Scientist: The target is a bacterial DUF1579 domain-containing protein, possibly just one domain of it. Its binding site is formed by strands and adjoining loops, and the binder is a helical minibinder of 91 residues.

Target sequence: MTTIRDLDRLTGTWTVTGGATGTVTYTWLDGGHFLVQHIDLHQNGQHVTGIEIIGHHRPFGAEQADPDVTSRFYGRDGETLDYVYDIDGDTLTIWGGHRGSPARYRADFDAEGTTLSGEWVWPGGSYRATQTRVR

Starting binder: MSLLDLLYAWAEALEEGAPVEEVREIAEEVYRAVKRQKEVQDLSDGTAIGKALKLLEELREFFEKSSDPEAQIEKAKEVYKEVGPLLWPQH

Predicted complex (target, then binder):
């Protein structure tokens, strides 16, 4: 149900506060098939910077793109992490690794689309973070 | 078995009160996966993976020195709580 077009509401720059602090910026990759998230956050004593490429992936030889919106994060220290994105109404869900993962983010846009308030959870822990649109 | 699968298995074993032998076996698998990742990617000790590896090494040393299963379980829970935010995916 969710398509990459449904994520257009993320475009722009957001200041993140709470359990993670810093800035994220979403831009469309030329061609309009992928969002690129630029991440510059401090969380849990770590400075996390990198990019994340979000969209419907099509491996070489596949006749159709994956109907799920998935992503891969590429970190400054060489980490890669995969995610699945879903939007249902004003609720954004991001699962770490695969759909239904116990590691997931769930957040709600406000009516104006200027704040996104939510929480990362995983077995044994959580933190809340709010993204506030700068532009 | 991926690192995420191992972390999930470890969390479940601790939550359900699994035998200490099972908890130690899963912890060793997590340790080996984290160590391999740090080596393959040439990550420094200051990274999330590097910090997690140090905590897992401390846990392994505790398992070798302690003969008390209850103490070993409690240490494993403590270390899991500390490595969780370093290893579970999050933005």
């Amino acid at each position: 149900m969710t398509t990459i077009r449904d994520l257009d509401r993320l475009t722009g720059t957001w200041t993140v506060t709470g359990g993670a602090t810093g800035t994220v910026t979403y831009t469309w990759l030329d061609g309009g098939h992928f969002l690129v998230q630029h991440i510059d956050l401090h969380q849990n004593g770590q400075h996390v910077t990198g990019i994340e490429i979000i969209g419907h992936h099509r491996p070489f030889g596949a006749e159709q793109a994956d109907p799920d919106v998935t992503s891969r994060f590429y970190g400054r220290d060489g980490e890669t992490l995969d995610y699945v994105y879903d939007i249902d109404g004003d609720t954004l869900t991001i699962w770490g690794g695969h759909r239904g993962s116990p590691a997931r983010y769930r957040a709600d846009f406000d009516a104006e689309g200027t704040t996104l308030s939510g929480e990362w959870v995983w077995p044994g822990g959580s933190y809340r973070a709010t993204q506030t649109r700068v532009r | 078995m991926s690192l995420l699968d191992l972390l999930y298995a470890w969390a479940e074993a601790l939550e359900e009160g699994a035998p200490v032998e099972e908890v130690r076996e899963i912890a060793e698998e997590v340790y080996r996966a984290v160590k391999r990742q740090k080596e393959v990617q040439d990550l420094s000790d200051g990274t999330a993976i590097g910090k997690a590896l140090k905590l897992l090494e401390e846990l392994r040393e505790f398992f070798e020195k302690s003969s008390d299963p209850e103490a070993q379980i409690e240490k494993a829970k403590e270390v899991y709580k500390e490595v969780g935010p370093l290893l579970w995916p999050q933005h």

How do they meet?

Colleague: All the structures and binding effects here are computed, not measured. The binder's tail, Trp88, Pro89 and Gln90, lies against target residues including Tyr83, Trp120 and Trp122. Binder Tyr8 and Tyr80 touch target Pro102 and Pro123 respectively, and binder Leu43 and Thr47 rest on target Asp77. Each round is compared with the baseline, the best design so far.

Scientist: Would Tyr8Met + Trp88Ala make a stronger or a weaker candidate?

Colleague: Much weaker, the prediction says, with no reliable bound structure. In the baseline, binder Trp88 covers target Pro102, Ala103, Trp122 and Pro123. Alanine cannot span that surface, a plausible cause, though Tyr8 loses its ring too.

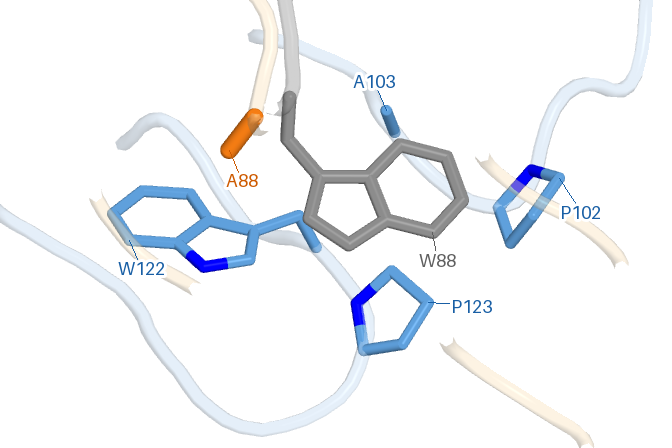
Trp88Ala beside target Pro102, Ala103, Trp122 and Pro123, with the old side chain gray, the new one orange and the target's residues blue. Throughout, dashed lines are the polar contacts of just the one model drawn; the description keeps to bonds found in a majority of the models.

Scientist: Is the binder improved by Tyr8Asp alone?

Colleague: It appears not; predicted binding is about the same, so the baseline stays. Aspartate only grazes target Pro102, where tyrosine packs, while the backbone of binder Gln90 gains a hydrogen bond to target Gln43. In this design the ring seems dispensable.

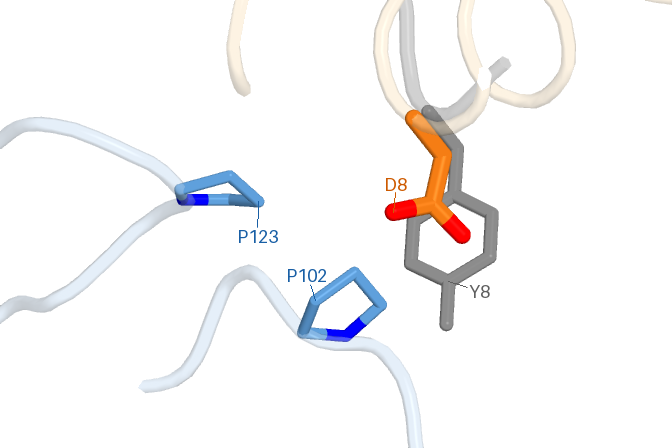
Tyr8Asp near target Pro102 and Pro123.

Scientist: Is Gly84Ala + Trp88Glu + His91Arg tolerated without loss of affinity?

Colleague: No, predicted affinity falls sharply, and no convincing complex forms. Binder Gly84 and His91 start with only faint contacts, whereas glutamate puts a charge where Trp88 meets a nonpolar patch. That makes it a suspect, but the three effects cannot be separated.

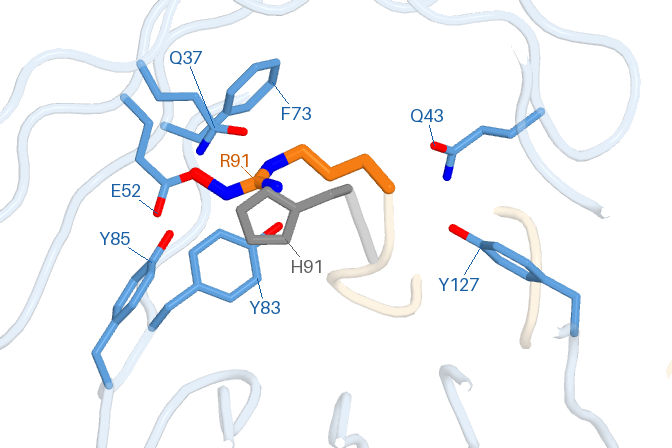
His91Arg among target Gln43, Glu52, Phe73 and Tyr83.

Scientist: True or false: Ala48Pro + Trp88Phe + Gln90Arg changes binding very little.

Colleague: False; modelled binding deteriorates badly, leaving the binder's placement uncertain. Phenylalanine is smaller than tryptophan, arginine brings charge to where Gln90 meets target Trp120, Trp122 and Tyr127, and proline may disturb the binder's third helix. Any could contribute.

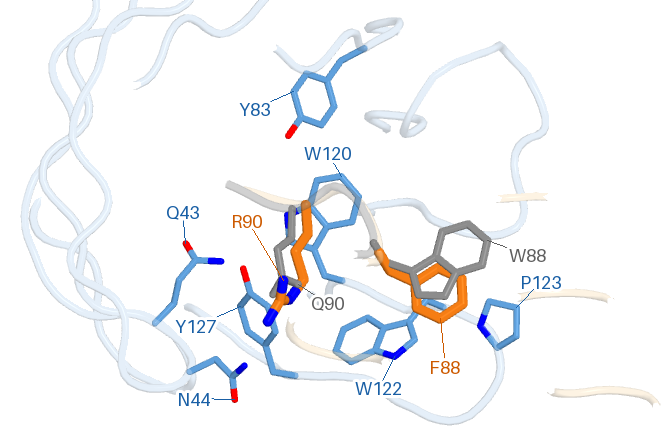
Gln90Arg and Trp88Phe near target Trp120, Trp122, Pro123 and Tyr127.

Scientist: Predict which way Ile49Val + Trp88Tyr shifts affinity.

Colleague: Upward; affinity likely rises, and this becomes the baseline. Binder Tyr88 keeps the packing on target Ala103, Trp122 and Pro123 but leaves Pro102. Binder Tyr8 gains packing on Ala103 and Pro123 and a hydrogen bond to target Ser101. Perhaps the smaller ring makes room for it, though Val49, without steady target contact, could act indirectly.

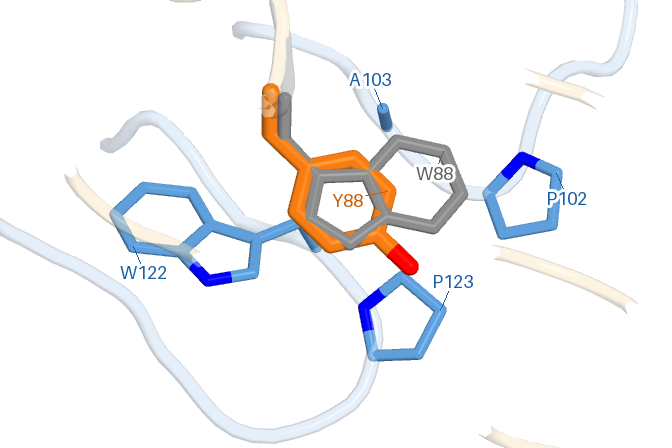
Trp88Tyr against target Pro102, Ala103, Trp122 and Pro123.

Scientist: Before I put Lys51Gly + Pro89Lys on the order sheet, does it hurt binding?

Colleague: Yes, predicted binding suffers greatly, and no dependable arrangement emerges. Binder Pro89 packs on target Tyr83, and its ring probably steadies the tail, which flexible lysine would not. Lys51 hardly reaches the target, but glycine there could loosen its helix.

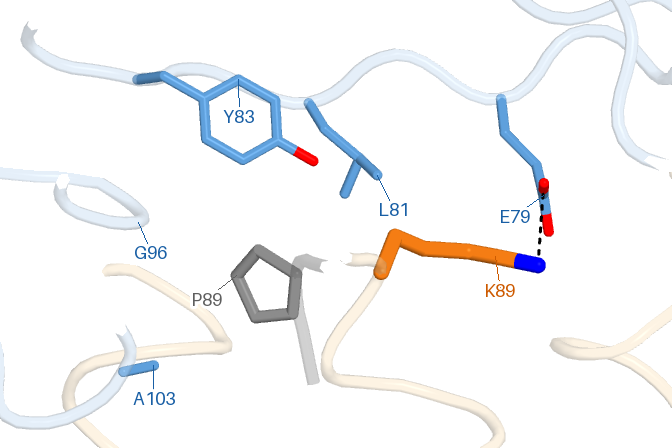
Pro89Lys near target Leu81, Tyr83 and Gly96.

Scientist: Is Leu4Val + Lys51Ala a stronger or a weaker candidate?

Colleague: Weaker in the model, so it is dropped. Binder position 4 goes from brushing target Gly96 and Gly97 to brushing Ser101, and position 51 loses its faint contacts. Binder Tyr8 also loses its bond to Ser101 and packing on Ala103, and binder Gly46 its backbone bond to target Gln46. These peripheral residues may help position their neighbors.

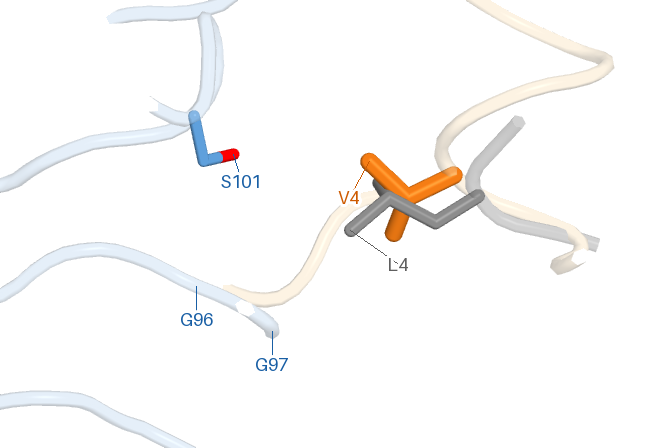
Leu4Val near target Gly96, Gly97 and Ser101.

Scientist: Does Tyr8Phe improve the binder?

Colleague: It appears so; predicted binding strengthens, and we carry it forward. Removing the hydroxyl costs hydrogen bonds to target Ser101 and the Ala103 backbone, yet the ring still packs on Pro102, Ala103 and Pro123. Binder Pro85 also gains contact with target Asn44. Those bonds may not repay the cost of taking a hydroxyl out of water.

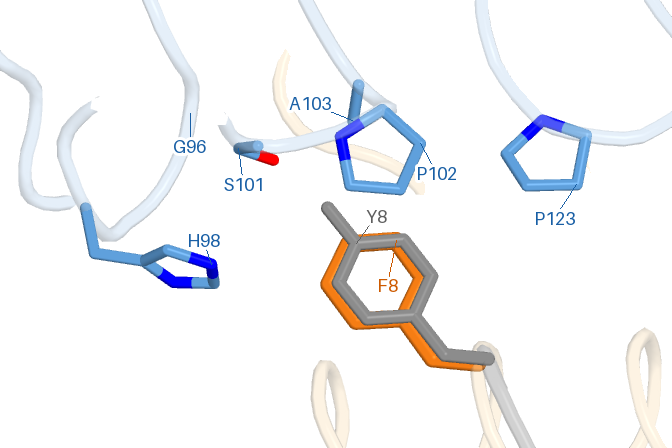
Tyr8Phe beside target Ser101, Pro102, Ala103 and Pro123.

Scientist: Is Lys65Glu + Gly84Ile + Gln90Phe tolerated?

Colleague: Yes, and computed affinity even improves, giving a new baseline. Binder Ile84 packs on target Trp122, which glycine only skims. Phe90 gives up glutamine's hydrogen bond to target Gln43, but packs on Ala103, Trp120 and Trp122 and bonds to Tyr127 through its own backbone. Binder Tyr88 now reaches target Leu81 and the Asp82 backbone, while Glu65 makes no lasting contact. Covering the tryptophans with nonpolar side chains plausibly helps, though the credit belongs to the set.

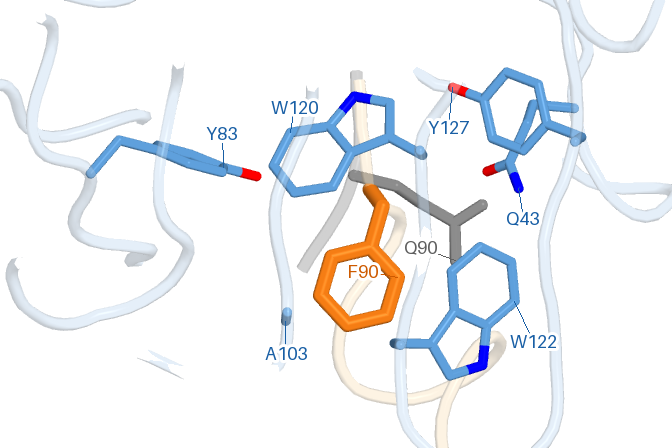
Gln90Phe among target Ala103, Trp120, Trp122 and Tyr127.

Scientist: True or false: Ser67Glu + Tyr88Ile makes little difference.

Colleague: False; predicted binding is far poorer. Binder Tyr88 packs on target Leu81, Tyr83 and Gly96 and hydrogen-bonds to the backbones of Asp82 and Gly97. Isoleucine just grazes Leu81, and binder His91 loses its hold on target Phe73 and Tyr83. Position 67 stays clear of the target, so tyrosine's lost reach and hydroxyl are the likelier explanation.

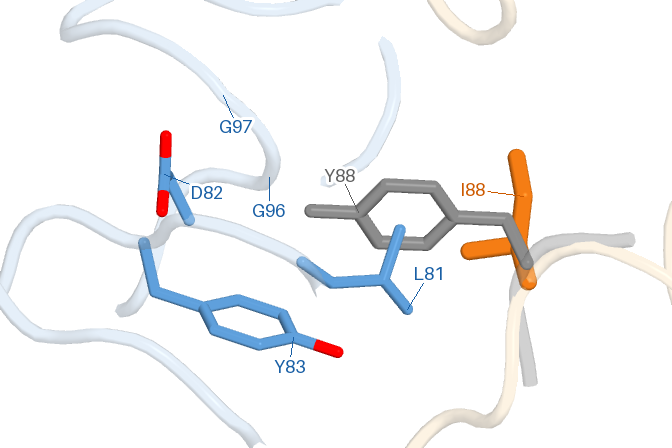
Tyr88Ile near target Leu81, Asp82, Tyr83, Gly96 and Gly97.

Scientist: In which direction does Thr47Leu + Leu86Met + Tyr88Lys move affinity?

Colleague: Downward; a steep drop is expected. Binder Leu47 loses threonine's contact with target Asp77, Met86 loses leucine's with target Gln46, and Lys88 keeps only target Leu81, without tyrosine's hydrogen bonds. Binder Leu43 also leaves Asp77. Several patches suffer together, so no one replacement can be blamed.

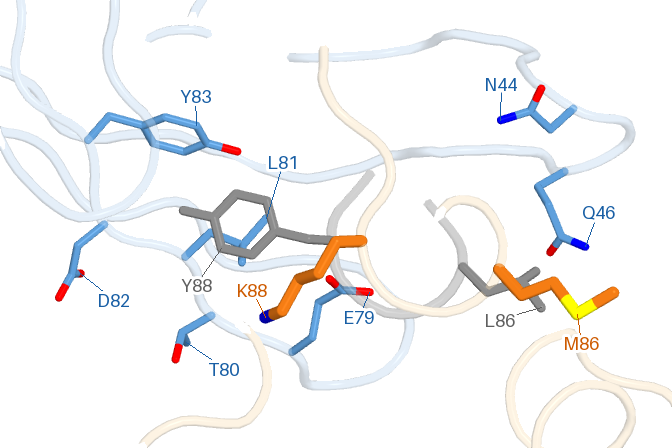
Tyr88Lys and Leu86Met near target Gln46, Leu81, Asp82 and Tyr83.

Scientist: Before I order Ala48Tyr + Lys51Asn + Pro89Leu, would it harm binding?

Colleague: Yes, severely, by prediction. Binder Tyr48 gains packing on target Gln46 and a bond to the target's His47 backbone, while Asn51 makes no steady contact. Leu89 keeps target Leu81 and adds Phe73 and Glu79, but loses proline's contact with Val48 and its backbone bond to Tyr83. Binder Leu43, Pro85 and Leu86 lose packing too, so the new contacts may displace established ones.

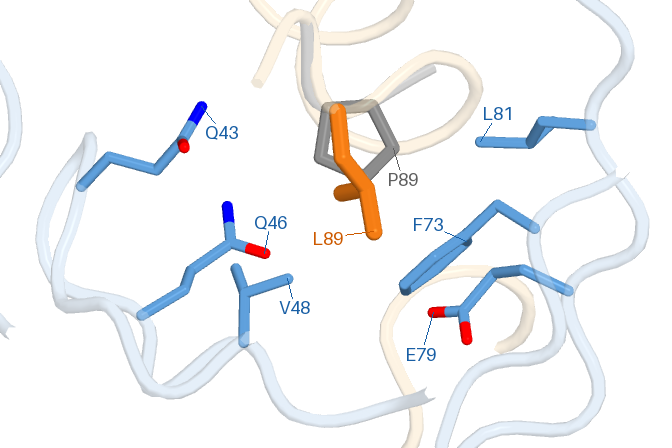
Pro89Leu among target Val48, Phe73, Glu79 and Leu81.

Scientist: Would Phe8Val + Leu43Ile be stronger or weaker?

Colleague: Weaker, according to the prediction. Binder Val8 keeps target Pro102 but cannot reach Ala103 and Pro123, and Ile43 only brushes target Asp77, where leucine packs. Either could matter, especially as aspartate at position 8 is tolerated in the starting design.

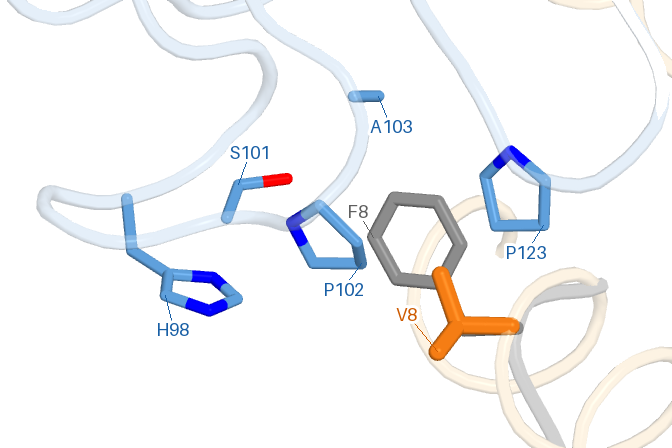
Phe8Val beside target Pro102, Ala103 and Pro123.

Scientist: Is the binder improved by Tyr88Phe + Phe90Arg?

Colleague: It appears not; modelled binding worsens greatly. Binder Phe88 leaves tyrosine's place by target Leu81 and Tyr83 and takes over Phe90's spot on Ala103, Trp120 and Trp122. Arg90 packs on target Tyr127 instead, its backbone bonding to Gln43. One ring now serves where the baseline has two, and the missing hydroxyl may contribute to that shift.

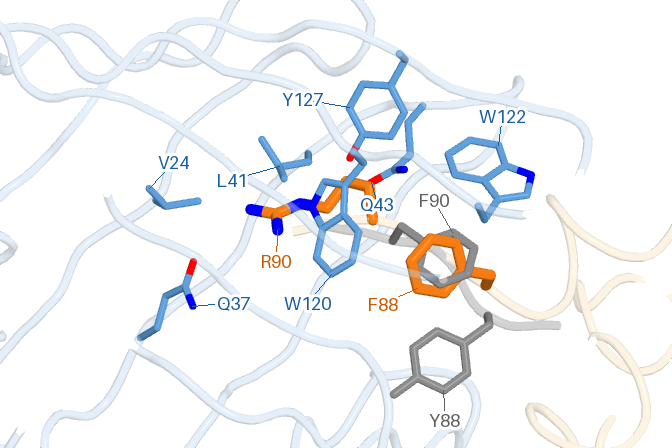
Phe90Arg and Tyr88Phe near target Gln43, Trp120, Trp122 and Tyr127.

Scientist: Can Ile84Gly + Phe90Arg + His91Gly be made without losing affinity?

Colleague: No, the predicted loss is large. Binder Gly84 gives up the packing on target Trp122. Arg90 abandons the tryptophans for target Gln43 and Val48 and forms a salt bridge with Glu79. Gly91 bonds to target Tyr127 through its backbone, but loses histidine's packing on Ile39, Phe73 and Tyr83 and its hydrogen bonds to Glu52 and Tyr83. The salt bridge apparently cannot offset so much.

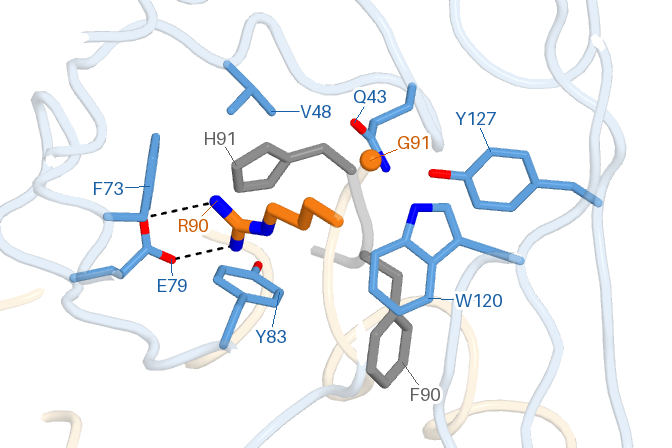
Phe90Arg and His91Gly near target Phe73, Glu79, Tyr83 and Trp120.

Scientist: True or false: Leu4Gln + Ile84Val + Pro89Gln leaves binding much as it is.

Colleague: False; predicted binding deteriorates sharply, with no trustworthy complex to inspect. Valine shortens the side chain facing target Trp122, and glutamine puts a flexible, polar residue where proline meets target Val48 and Leu81. Both are possible causes, as is the change at the lightly touching binder Leu4.

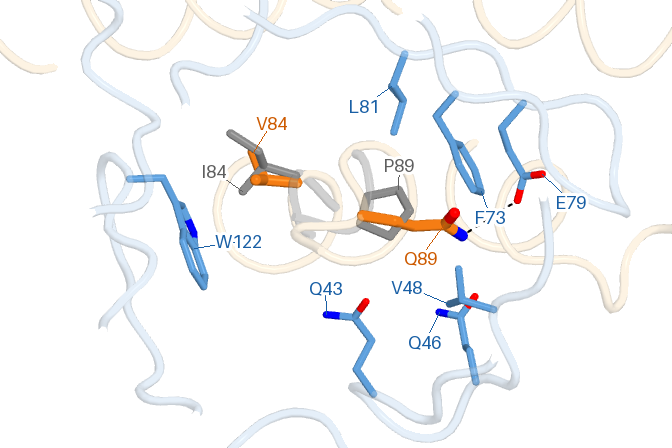
Pro89Gln and Ile84Val near target Val48, Leu81 and Trp122.

Scientist: Which way does Ala9Lys + Thr47Lys shift affinity?

Colleague: Upward; affinity likely rises, and the pair joins the baseline. Binder Lys47 packs on target Asp77, as threonine does, and Lys9 has no steady contact. Binder Pro85 regains target Trp122, but binder Gln41 and Leu43 lose their grip on target Gly78 and Asp77. Opposite charges may attract, though no salt bridge appears and the contacts don't really explain the gain.

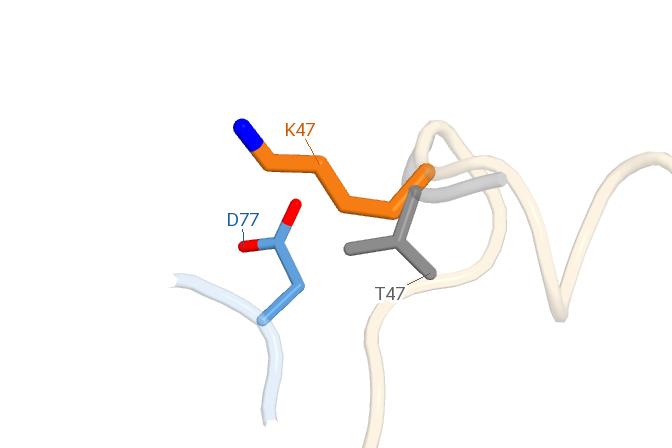
Thr47Lys beside target Asp77.

Scientist: Before Gln41His + Tyr80Leu + Pro89Ile goes on the order sheet, does it hurt binding?

Colleague: Yes, it is predicted to suffer heavily. Binder position 41 skims target Gly78 either way. Leu80 loses tyrosine's packing and hydrogen bond at target Pro123. Ile89 adds contacts with target Phe73, Glu79 and Tyr83, but binder His91 loses Phe73 and binder Leu86 loses target Gln46. The missing tyrosine or a crowded tail could be responsible.

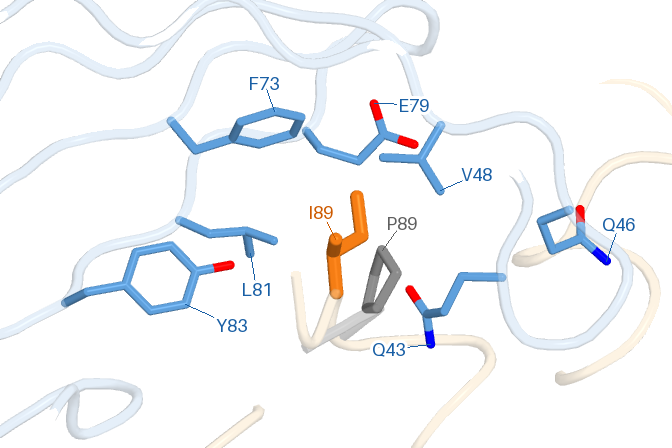
Pro89Ile among target Val48, Phe73, Glu79, Leu81 and Tyr83.

Scientist: Which design comes out best overall?

Colleague: The one carrying Tyr8Phe + Ala9Lys + Thr47Lys + Ile49Val + Lys65Glu + Gly84Ile + Trp88Tyr + Gln90Phe. Its interface is modelled with confidence, and it is predicted to bind far better than the starting design.

Final binder: MSLLDLLFKWAEALEEGAPVEEVREIAEEVYRAVKRQKEVQDLSDGKAVGKALKLLEELREFFEESSDPEAQIEKAKEVYKEVIPLLYPFH

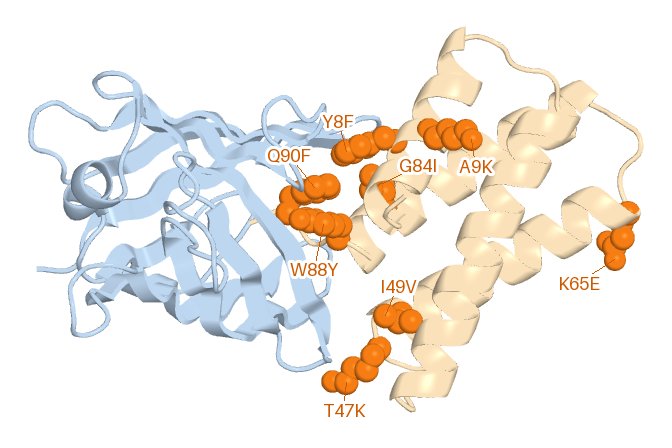
The whole final complex, with the target pale blue, the binder pale orange and side chains that differ from the start as orange spheres.

Scientist: So what does this target want from a binder?

Colleague: The predictions favor a closely fitted tail. That means tyrosine at binder position 88, packing on target Leu81 and Tyr83 and bonding to nearby backbone, and proline at 89, against Val48 and Leu81. Phenylalanine at 90 and isoleucine at 84 cover the target's tryptophans, while histidine at 91 packs on Phe73 and bonds to Glu52 and Tyr83.

Around the tail, they favor binder Phe8 on the target's Pro102, Ala103 and Pro123, binder Tyr80 on Pro123, binder Pro85 and Leu86 by target Asn44 and Gln46, and binder Lys47 by target Asp77.

They disfavor anything tried at binder position 88 other than tyrosine or tryptophan, arginine at 90, and replacing Pro89, although those changes always come with others, so individual blame is an inference. Above all, they warn against adding a contact at the expense of the tail's existing fit.